Researcher: The target is riboflavin synthase from an unclassified Candidatus Omnitrophota bacterium: MFTGIIEELGKVGKISKRKEILNIGIKAKKIISNTKIGESVAVNGVCLTVVEKKEGLLFFDCIKETQKFTNLGNLRLNELVNLERPLKTDSLLSGHIVLGHVDGMGRILKKDKEGEEVNLYMEVDREIVSYLIPNGSIALDGVSLTIRDIGENYLSVRLIPYTLRTTTLGFKKPGDYLNIEVDILAKYIKKFLNIKEKKEITEDFLKEHGFL

The starting design is a 94-residue minibinder: GAREDARESLRILRELKRRMPPSFARVIEQARELVRQLLRKGSPAAARRLRQIAFMLRLILGPVRAGNNTPEDYAMMRAVRMSLVAHAQATLAQ

Co-folded model of the target and the binder:
Amino acid sequence: MFTGIIEELGKVGKISKRKEILNIGIKAKKIISNTKIGESVAVNGVCLTVVEKKEGLLFFDCIKETQKFTNLGNLRLNELVNLERPLKTDSLLSGHIVLGHVDGMGRILKKDKEGEEVNLYMEVDREIVSYLIPNGSIALDGVSLTIRDIGENYLSVRLIPYTLRTTTLGFKKPGDYLNIEVDILAKYIKKFLNIKEKKEITEDFLKEHGFL
Amino acid sequence: GAREDARESLRILRELKRRMPPSFARVIEQARELVRQLLRKGSPAAARRLRQIAFMLRLILGPVRAGNNTPEDYAMMRAVRMSLVAHAQATLAQ
């Protein structure tokens, strides 16, 4: 499990493919000394296992499904990626619980400046929208964020200067894709609403139960 | 209100401690302390968090009472409880 608080921007240093396995070598300075072979790392919010450490690089194997359904399948040399090590203890956090199981991708529509902050708008599938909670949590490329606007097929988030400087969200542009993981609380709520044949999370439901 | 939500949450957490595997006992006691801290905080944000906690705990209690839970079901319940704890801690830090 992860928190969505990025520890380091890594850089893709090597890419190779054998049969259907994509092997990615990511240059990491801060986390590499405390990361062992066999341990998990979130790479753009995708939980991957370290298979090798060599020459300042952490290597990961990315299976075909992960290549298809996350932005890891399209990584290029020198591209920046968000890195986070697993949650070690029950410490206080300013993020939320991030599993590292990406639910899909969304395309950046625009980034609007508001002083030193940026409002990022992204297109998302209607299925993903059905899990979104106003002012709730979401992970974008593994970054824990508060949802601002929710539309029929989009969401927006507000990015503060620290996030812009320290994560991929400051470097990605309109047209680029972000990995999305919806909040585990929303998944659990939807699971129980489906069992009771209540089809959607409504605004009245959210107000009644303290989510709004 | 907030007092009712806290009382309900504490009642459910006591029953969950009794019914769930012993490995959950520590997390359950941490959750009980956070509920008390949120009630003492008394802010509108803390009150909303208490409402959320009471609701989510009711959703967990039903399946636990039924007793037909798989290891996967307990793993999901653990992740949900950890998420509630994390949100409560974030609210208290404000």

Where do they meet?

Modeller: The binder's third and fourth helices lie against a target helix bearing Leu185, Tyr188, Ile189, Lys191 and Phe192. Helix 3 also meets the target's C-terminal stretch, from Phe205 to Phe211, while helix 4 reaches target loop residues Met1, Leu93 and Ile97. All structures and outcomes here are computed predictions, not measurements.

Researcher: Binder Arg51 touches target His209 and Gly210 and hydrogen-bonds to the Glu208 backbone. What does R51K do?

Modeller: It ranks about level with the starting design, which remains the current lead. Lysine keeps the His209 and Gly210 contacts without the hydrogen bond, suggesting that bond contributes little.

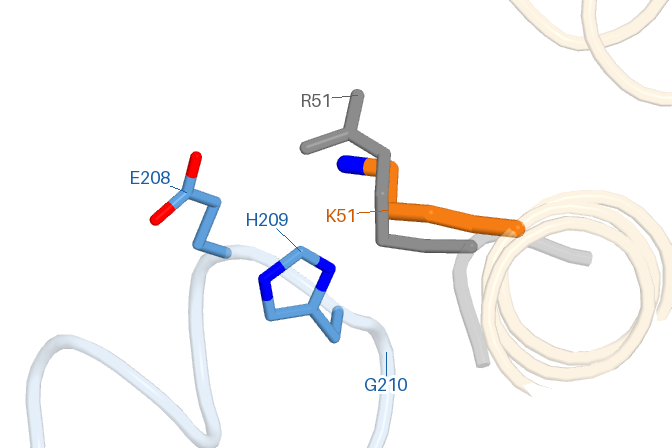
R51K, with the old side chain gray, the new one orange, and target Glu208, His209 and Gly210 blue. These views use one predicted model apiece and draw its polar contacts as dashes; the text goes by what most predictions agree on, which may be fewer bonds.

Researcher: Binder Gln52 rests against target Gly210 and Phe211 and hydrogen-bonds to the backbones of His209 and Gly210. How does Q52R fare?

Modeller: It ranks lower, and its placement is uncertain. A charged group may be hard to accommodate beside the Phe211 ring.

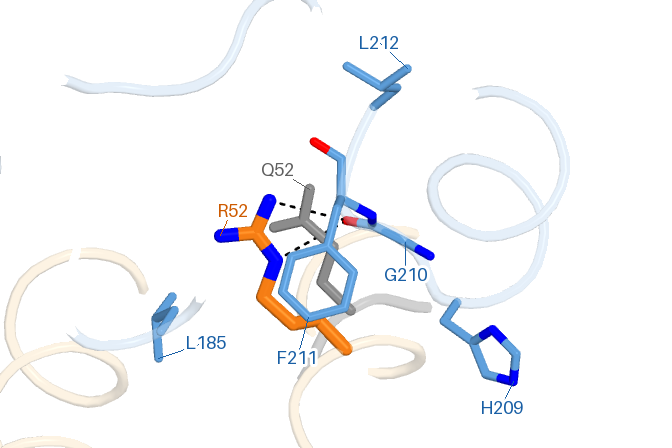
Q52R near target His209, Gly210 and Phe211.

Researcher: In helix 4, Gln89 only grazes target Leu93. What about Q89T?

Modeller: The ranking hardly moves, so glutamine stays. Threonine makes no lasting target contact, and there was probably little to lose.

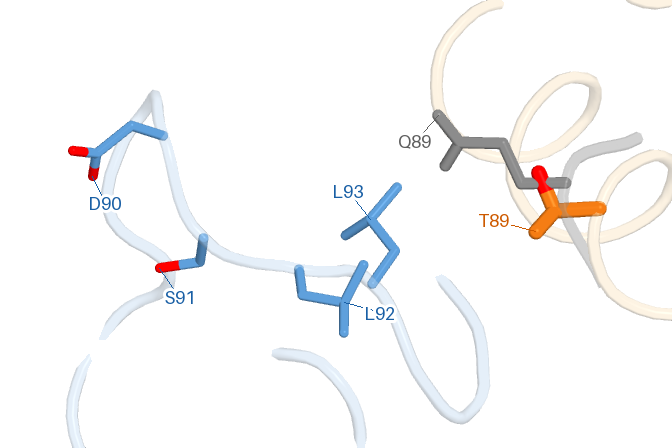
Q89T near target Ser91, Leu92 and Leu93.

Researcher: Binder Asp73, also in helix 4, forms a salt bridge with target Lys191. What happens with D73Y?

Modeller: That variant ranks lower, with no dependable arrangement of the complex. A bulky ring may be a poor substitute for a small polar partner to the lysine.

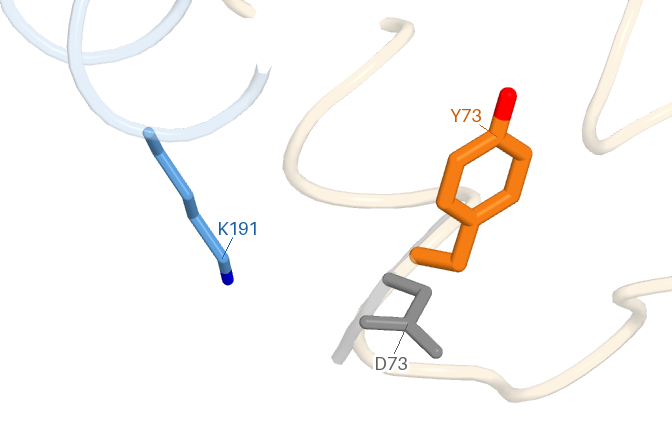
D73Y beside target Lys191.

Researcher: Take Q52I+L59P+H87M+Q89R. Gln52 meets target His209 through Phe211, and Leu59 meets Tyr188 and Phe192. Binder His87 brushes target His96, Ser137, Asp183 and Leu185, while Gln89 brushes Leu93.

Modeller: The combination ranks lower, and its contacts cannot be read reliably. Proline could disrupt helix 3, but this variant cannot separate the four substitutions.

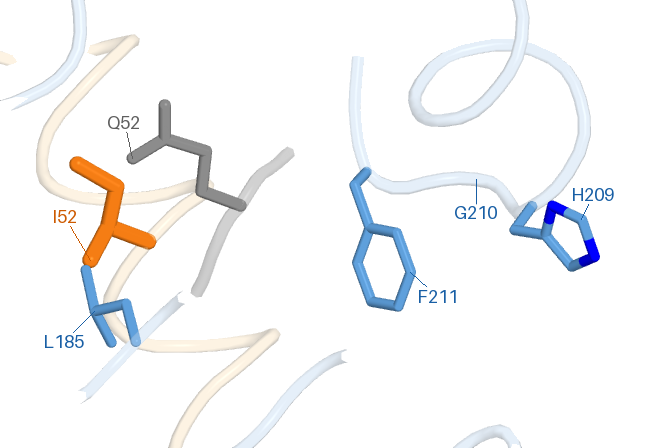
Q52I, one of the four substitutions, near target His209, Gly210 and Phe211.

Researcher: Met56, in helix 3, sits among target Tyr188, Ile189 and Phe211. How does M56V compare?

Modeller: It ranks below the current lead and lacks a well-defined position on the target. Short, branched valine probably cannot bridge the target's helix and tail as methionine does.

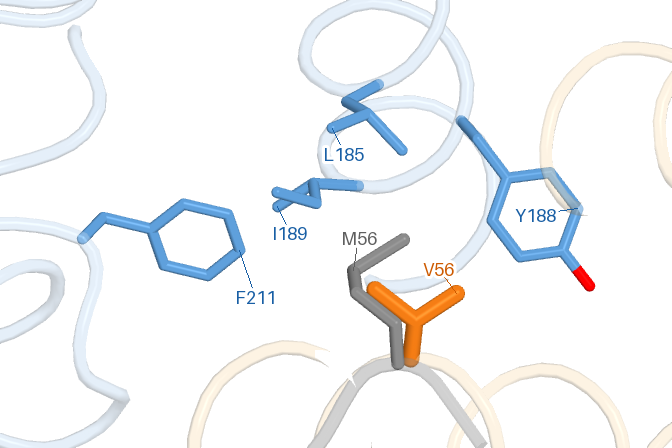
M56V with target Leu185, Tyr188, Ile189 and Phe211.

Researcher: And L84V, where the helix 4 leucine touches target Leu185?

Modeller: It ranks lower too, with uncertain geometry. Valine is still hydrophobic, but its shorter reach and weaker preference for helices could both count against it.

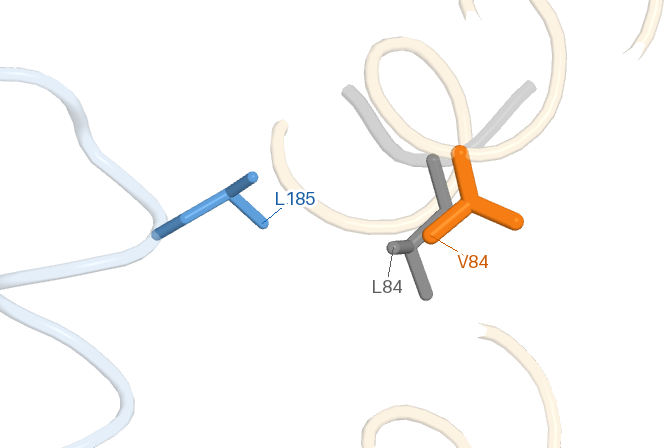
L84V beside target Leu185.

Researcher: Pro63, in helix 3, has no persistent contact with the target. What comes of P63L?

Modeller: A lower ranking, and no trustworthy placement. The contacts do not explain this result.

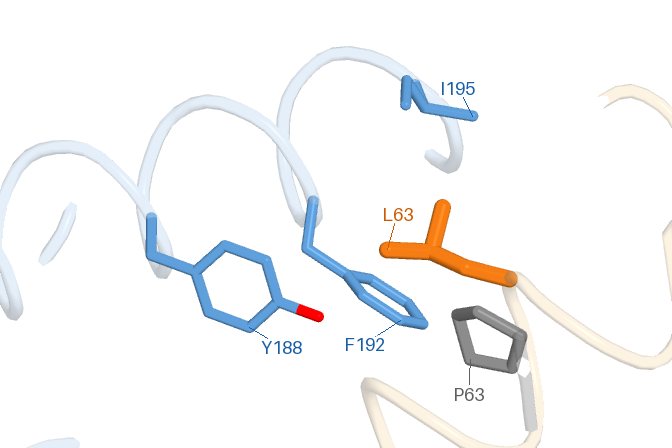
P63L near target Tyr188, Phe192 and Ile195.

Researcher: Back at binder Gln52, with its hydrogen bonds to target His209 and Gly210 and its contact with Phe211, what does Q52M give?

Modeller: It ranks higher and becomes the current lead. Methionine loses the Gly210 hydrogen bond but keeps the backbone-to-backbone bond with His209 and still lies against Gly210 and Phe211. A flexible, nonpolar chain plausibly suits that surface. Elsewhere, binder Leu59 trades target Phe192 for Ile189, Met76 gains target Ile184, and Arg78 gains target Met1.

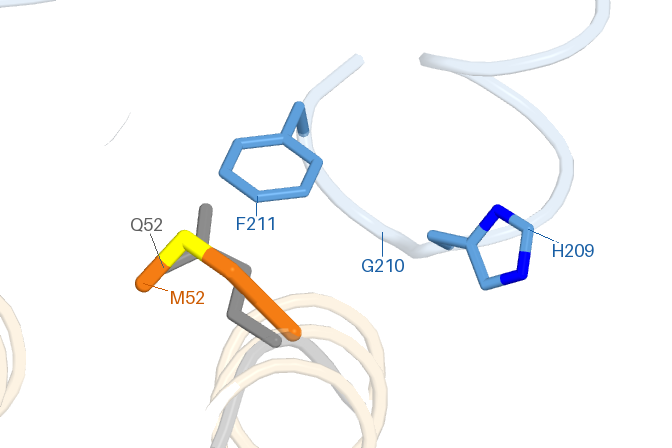
Q52M with target His209, Gly210 and Phe211.

Researcher: In that design, Arg48 of helix 3 leans on target Gly210. How does R48Y do?

Modeller: It ranks far lower, and the prediction leaves its docking unresolved. A rigid ring may fit badly by the target's tail, or the lost charge may matter, but the old contact does not explain so large a drop.

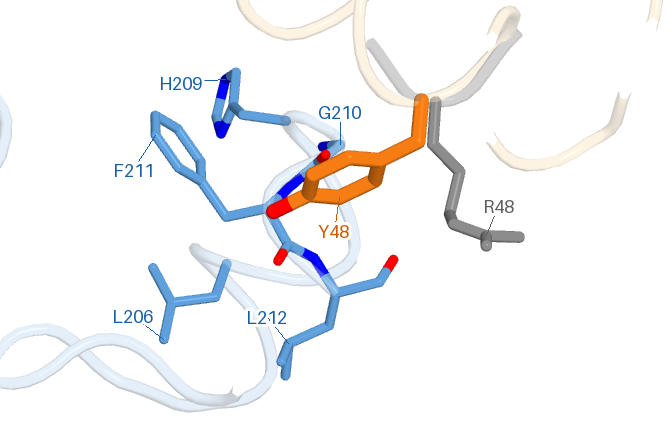
R48Y, laid onto the earlier design's pose, near target His209, Gly210, Phe211 and Leu212.

Researcher: Binder Leu59 now touches target Tyr188 and Ile189, with a backbone hydrogen bond to Tyr188. What about L59Q?

Modeller: The variant ranks lower, without a clear binding geometry. The likely cost is putting a polar amide into a hydrophobic patch.

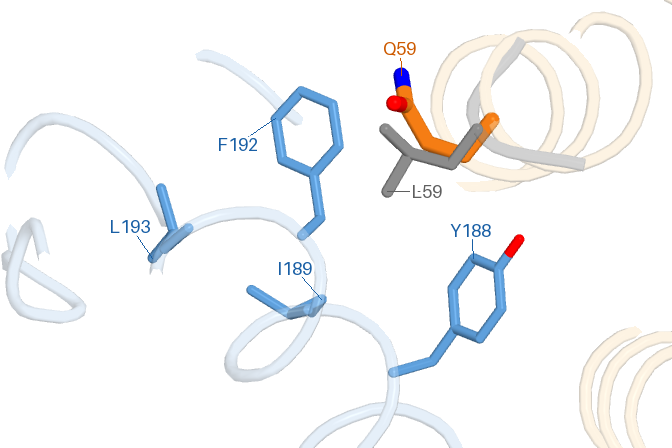
L59Q with target Tyr188, Ile189 and Phe192.

Researcher: M52I changes the methionine that meets target His209, Gly210 and Phe211. Where does it land?

Modeller: Lower than the current lead, with its contacts in doubt. Hydrophobicity alone seems insufficient here. Isoleucine branches next to the backbone, whereas methionine and glutamine both offer a longer, flexible, uncharged chain.

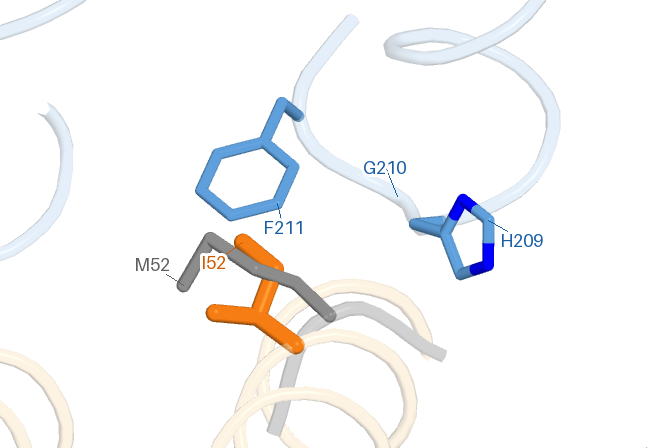
M52I beside target His209, Gly210 and Phe211.

Researcher: Consider A25N+R51K+P63E+A90K. Ala25 in helix 2 and Ala90 in helix 4 have no stable target contacts. Arg51 meets target Glu208 through Gly210, and Pro63 now touches target Phe192.

Modeller: This ranks higher, and all four substitutions enter the current lead. Binder Glu63 lies against target Tyr188 and forms a salt bridge with Lys191. Binder Lys90 touches target Ser94 and hydrogen-bonds to the Gly95 backbone. Asn25 finds no regular partner, and Lys51 again gives up the Glu208 bond. Binder Gln89 gains target Ser91, while Leu59 returns from Ile189 to Phe192 and loses its bond to Tyr188. The new polar contacts could explain the gain, but neither P63E nor A90K is tested alone.

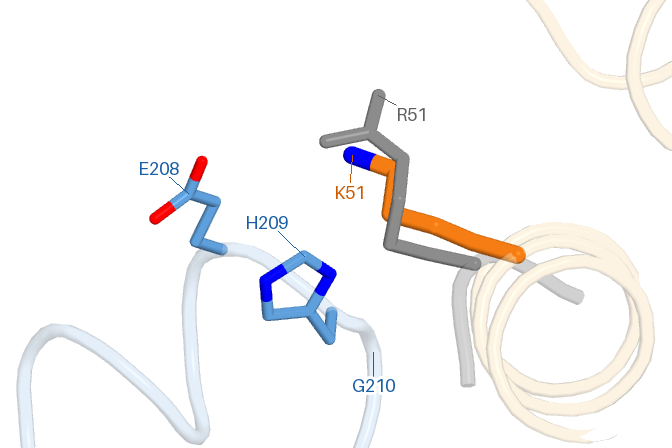
R51K, one of the four substitutions, with target Glu208, His209 and Gly210.

Researcher: Binder His87 makes only glancing contact with target Leu185. What does H87R do?

Modeller: It ranks lower, although arginine forms a salt bridge with target Asp183 and rests against Leu185. Binder Gln89 loses its Ser91 contact. Perhaps the bridge does not repay the cost of taking charged groups out of water.

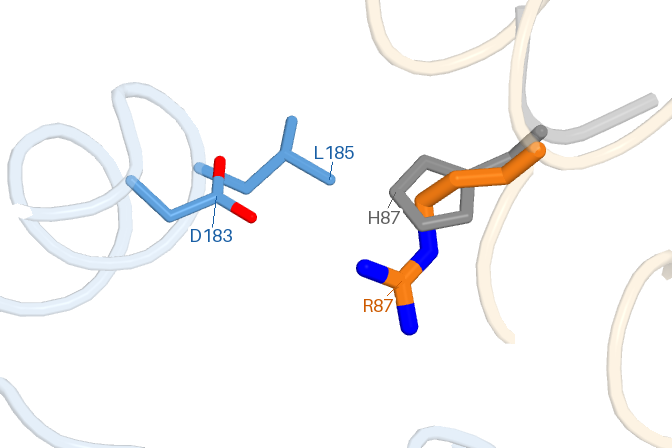
H87R with target Asp183 and Leu185.

Researcher: Arg78, in helix 4, touches target Met1. How about R78H?

Modeller: The ranking is essentially unchanged, and arginine stays. Histidine also touches Met1, so that contact apparently does not require arginine.

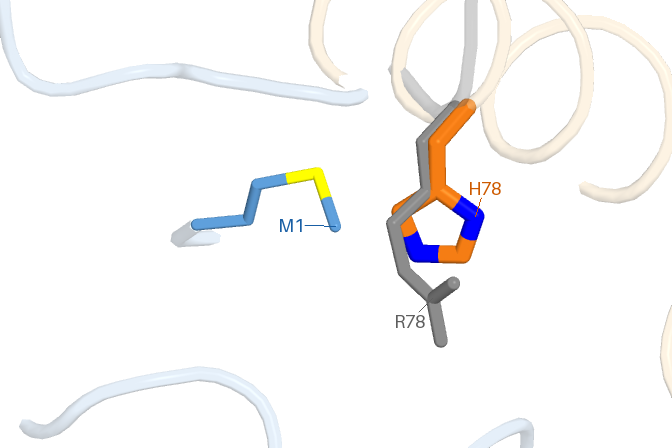
R78H beside target Met1.

Researcher: Arg81, on the same helix, has no consistent target contact. What happens with R81L?

Modeller: It ranks far higher and becomes the current lead. Leucine has no consistent target contact either, but binder Glu63 gains a hydrogen bond to target Tyr188 and a contact with Phe192, and binder Met77 now reaches Tyr188. The effect looks indirect. Leucine may improve the binder's own packing or ease repulsion among its many arginines, though the contacts do not establish either.

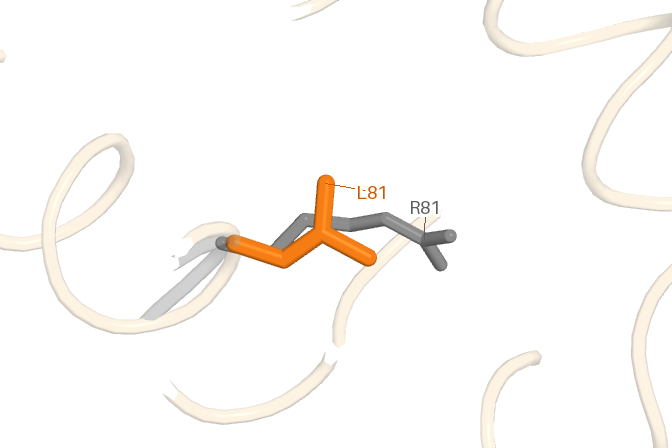
R81L, with no target residue close enough to be drawn.

Researcher: Binder Ala79, also in helix 4, sits against target Met1. And A79I?

Modeller: That ranks lower. Isoleucine contacts target Leu99 and Ile184 instead, and binder Lys51 gains a bond to the Glu208 backbone. However, binder Met76, Met77 and Arg78 lose contact with target Lys187, Tyr188 and Met1, respectively. The added bulk probably shifts helix 4 at its neighbors' expense.

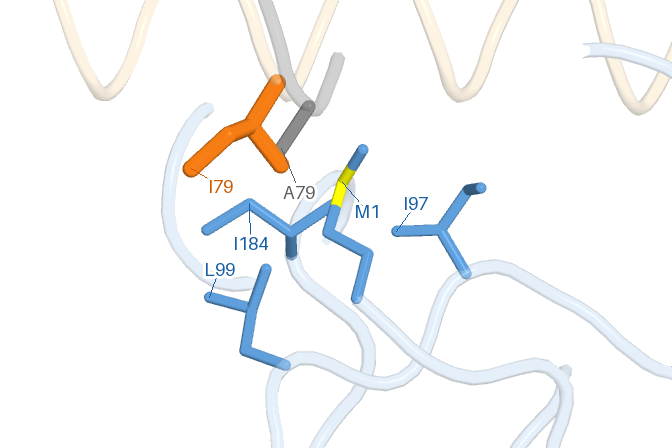
A79I among target Met1, Ile97, Leu99 and Ile184.

Researcher: What does D73N do, given the salt bridge between binder Asp73 and target Lys191?

Modeller: It ranks about the same, so aspartate is kept. Asparagine hydrogen-bonds to Lys191. Together with D73Y, this suggests that a compact polar partner matters more here than the charge.

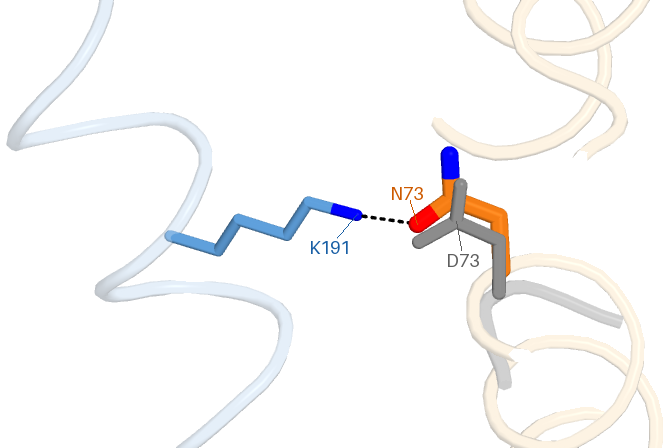
D73N beside target Lys191.

Researcher: Which design is best overall?

Modeller: The one carrying A25N+R51K+Q52M+P63E+R81L+A90K, which ranks far higher than the start and has a confidently predicted interface: GAREDARESLRILRELKRRMPPSFNRVIEQARELVRQLLRKGSPAAARRLKMIAFMLRLILGEVRAGNNTPEDYAMMRAVLMSLVAHAQKTLAQ

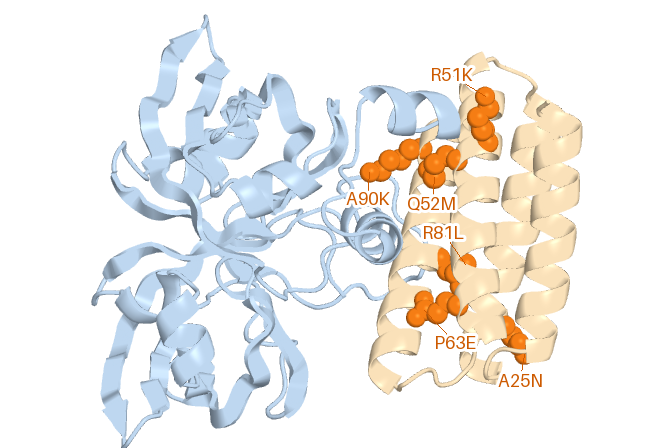
The final complex, with the target pale blue, the binder pale orange, and side chains that differ from the start as orange spheres.

Researcher: What does this target want from a binder?

Modeller: The predictions favor a hydrophobic center over target Leu185, Tyr188, Ile189, Phe192 and Phe211. On the binder, that means flexible methionines at 52 and 56 and leucines at 59 and 84. Phe55, Ile60, Met76 and Val80 add to that surface, though no variant tests them.

Around it, they favor a small polar residue at 73 facing target Lys191, a small side chain at 79, and leucine over arginine at 81, outside the contact surface. Binder Glu63 near target Tyr188 and Lys191, and Lys90 near the target's Gly95 backbone, are supported only as part of a combination. Position 51 tolerates lysine, 78 histidine and 89 threonine in the designs where each is compared.

The predictions argue against shortening 56 or 84 to valine, making 59 polar, putting arginine or isoleucine at 52, or leucine at 63. They also disfavor tyrosine at 73 and especially at 48. Isoleucine at 79 and arginine at 87 both make new contacts yet rank lower, so any added contact has to be weighed against its effect on the rest of the interface.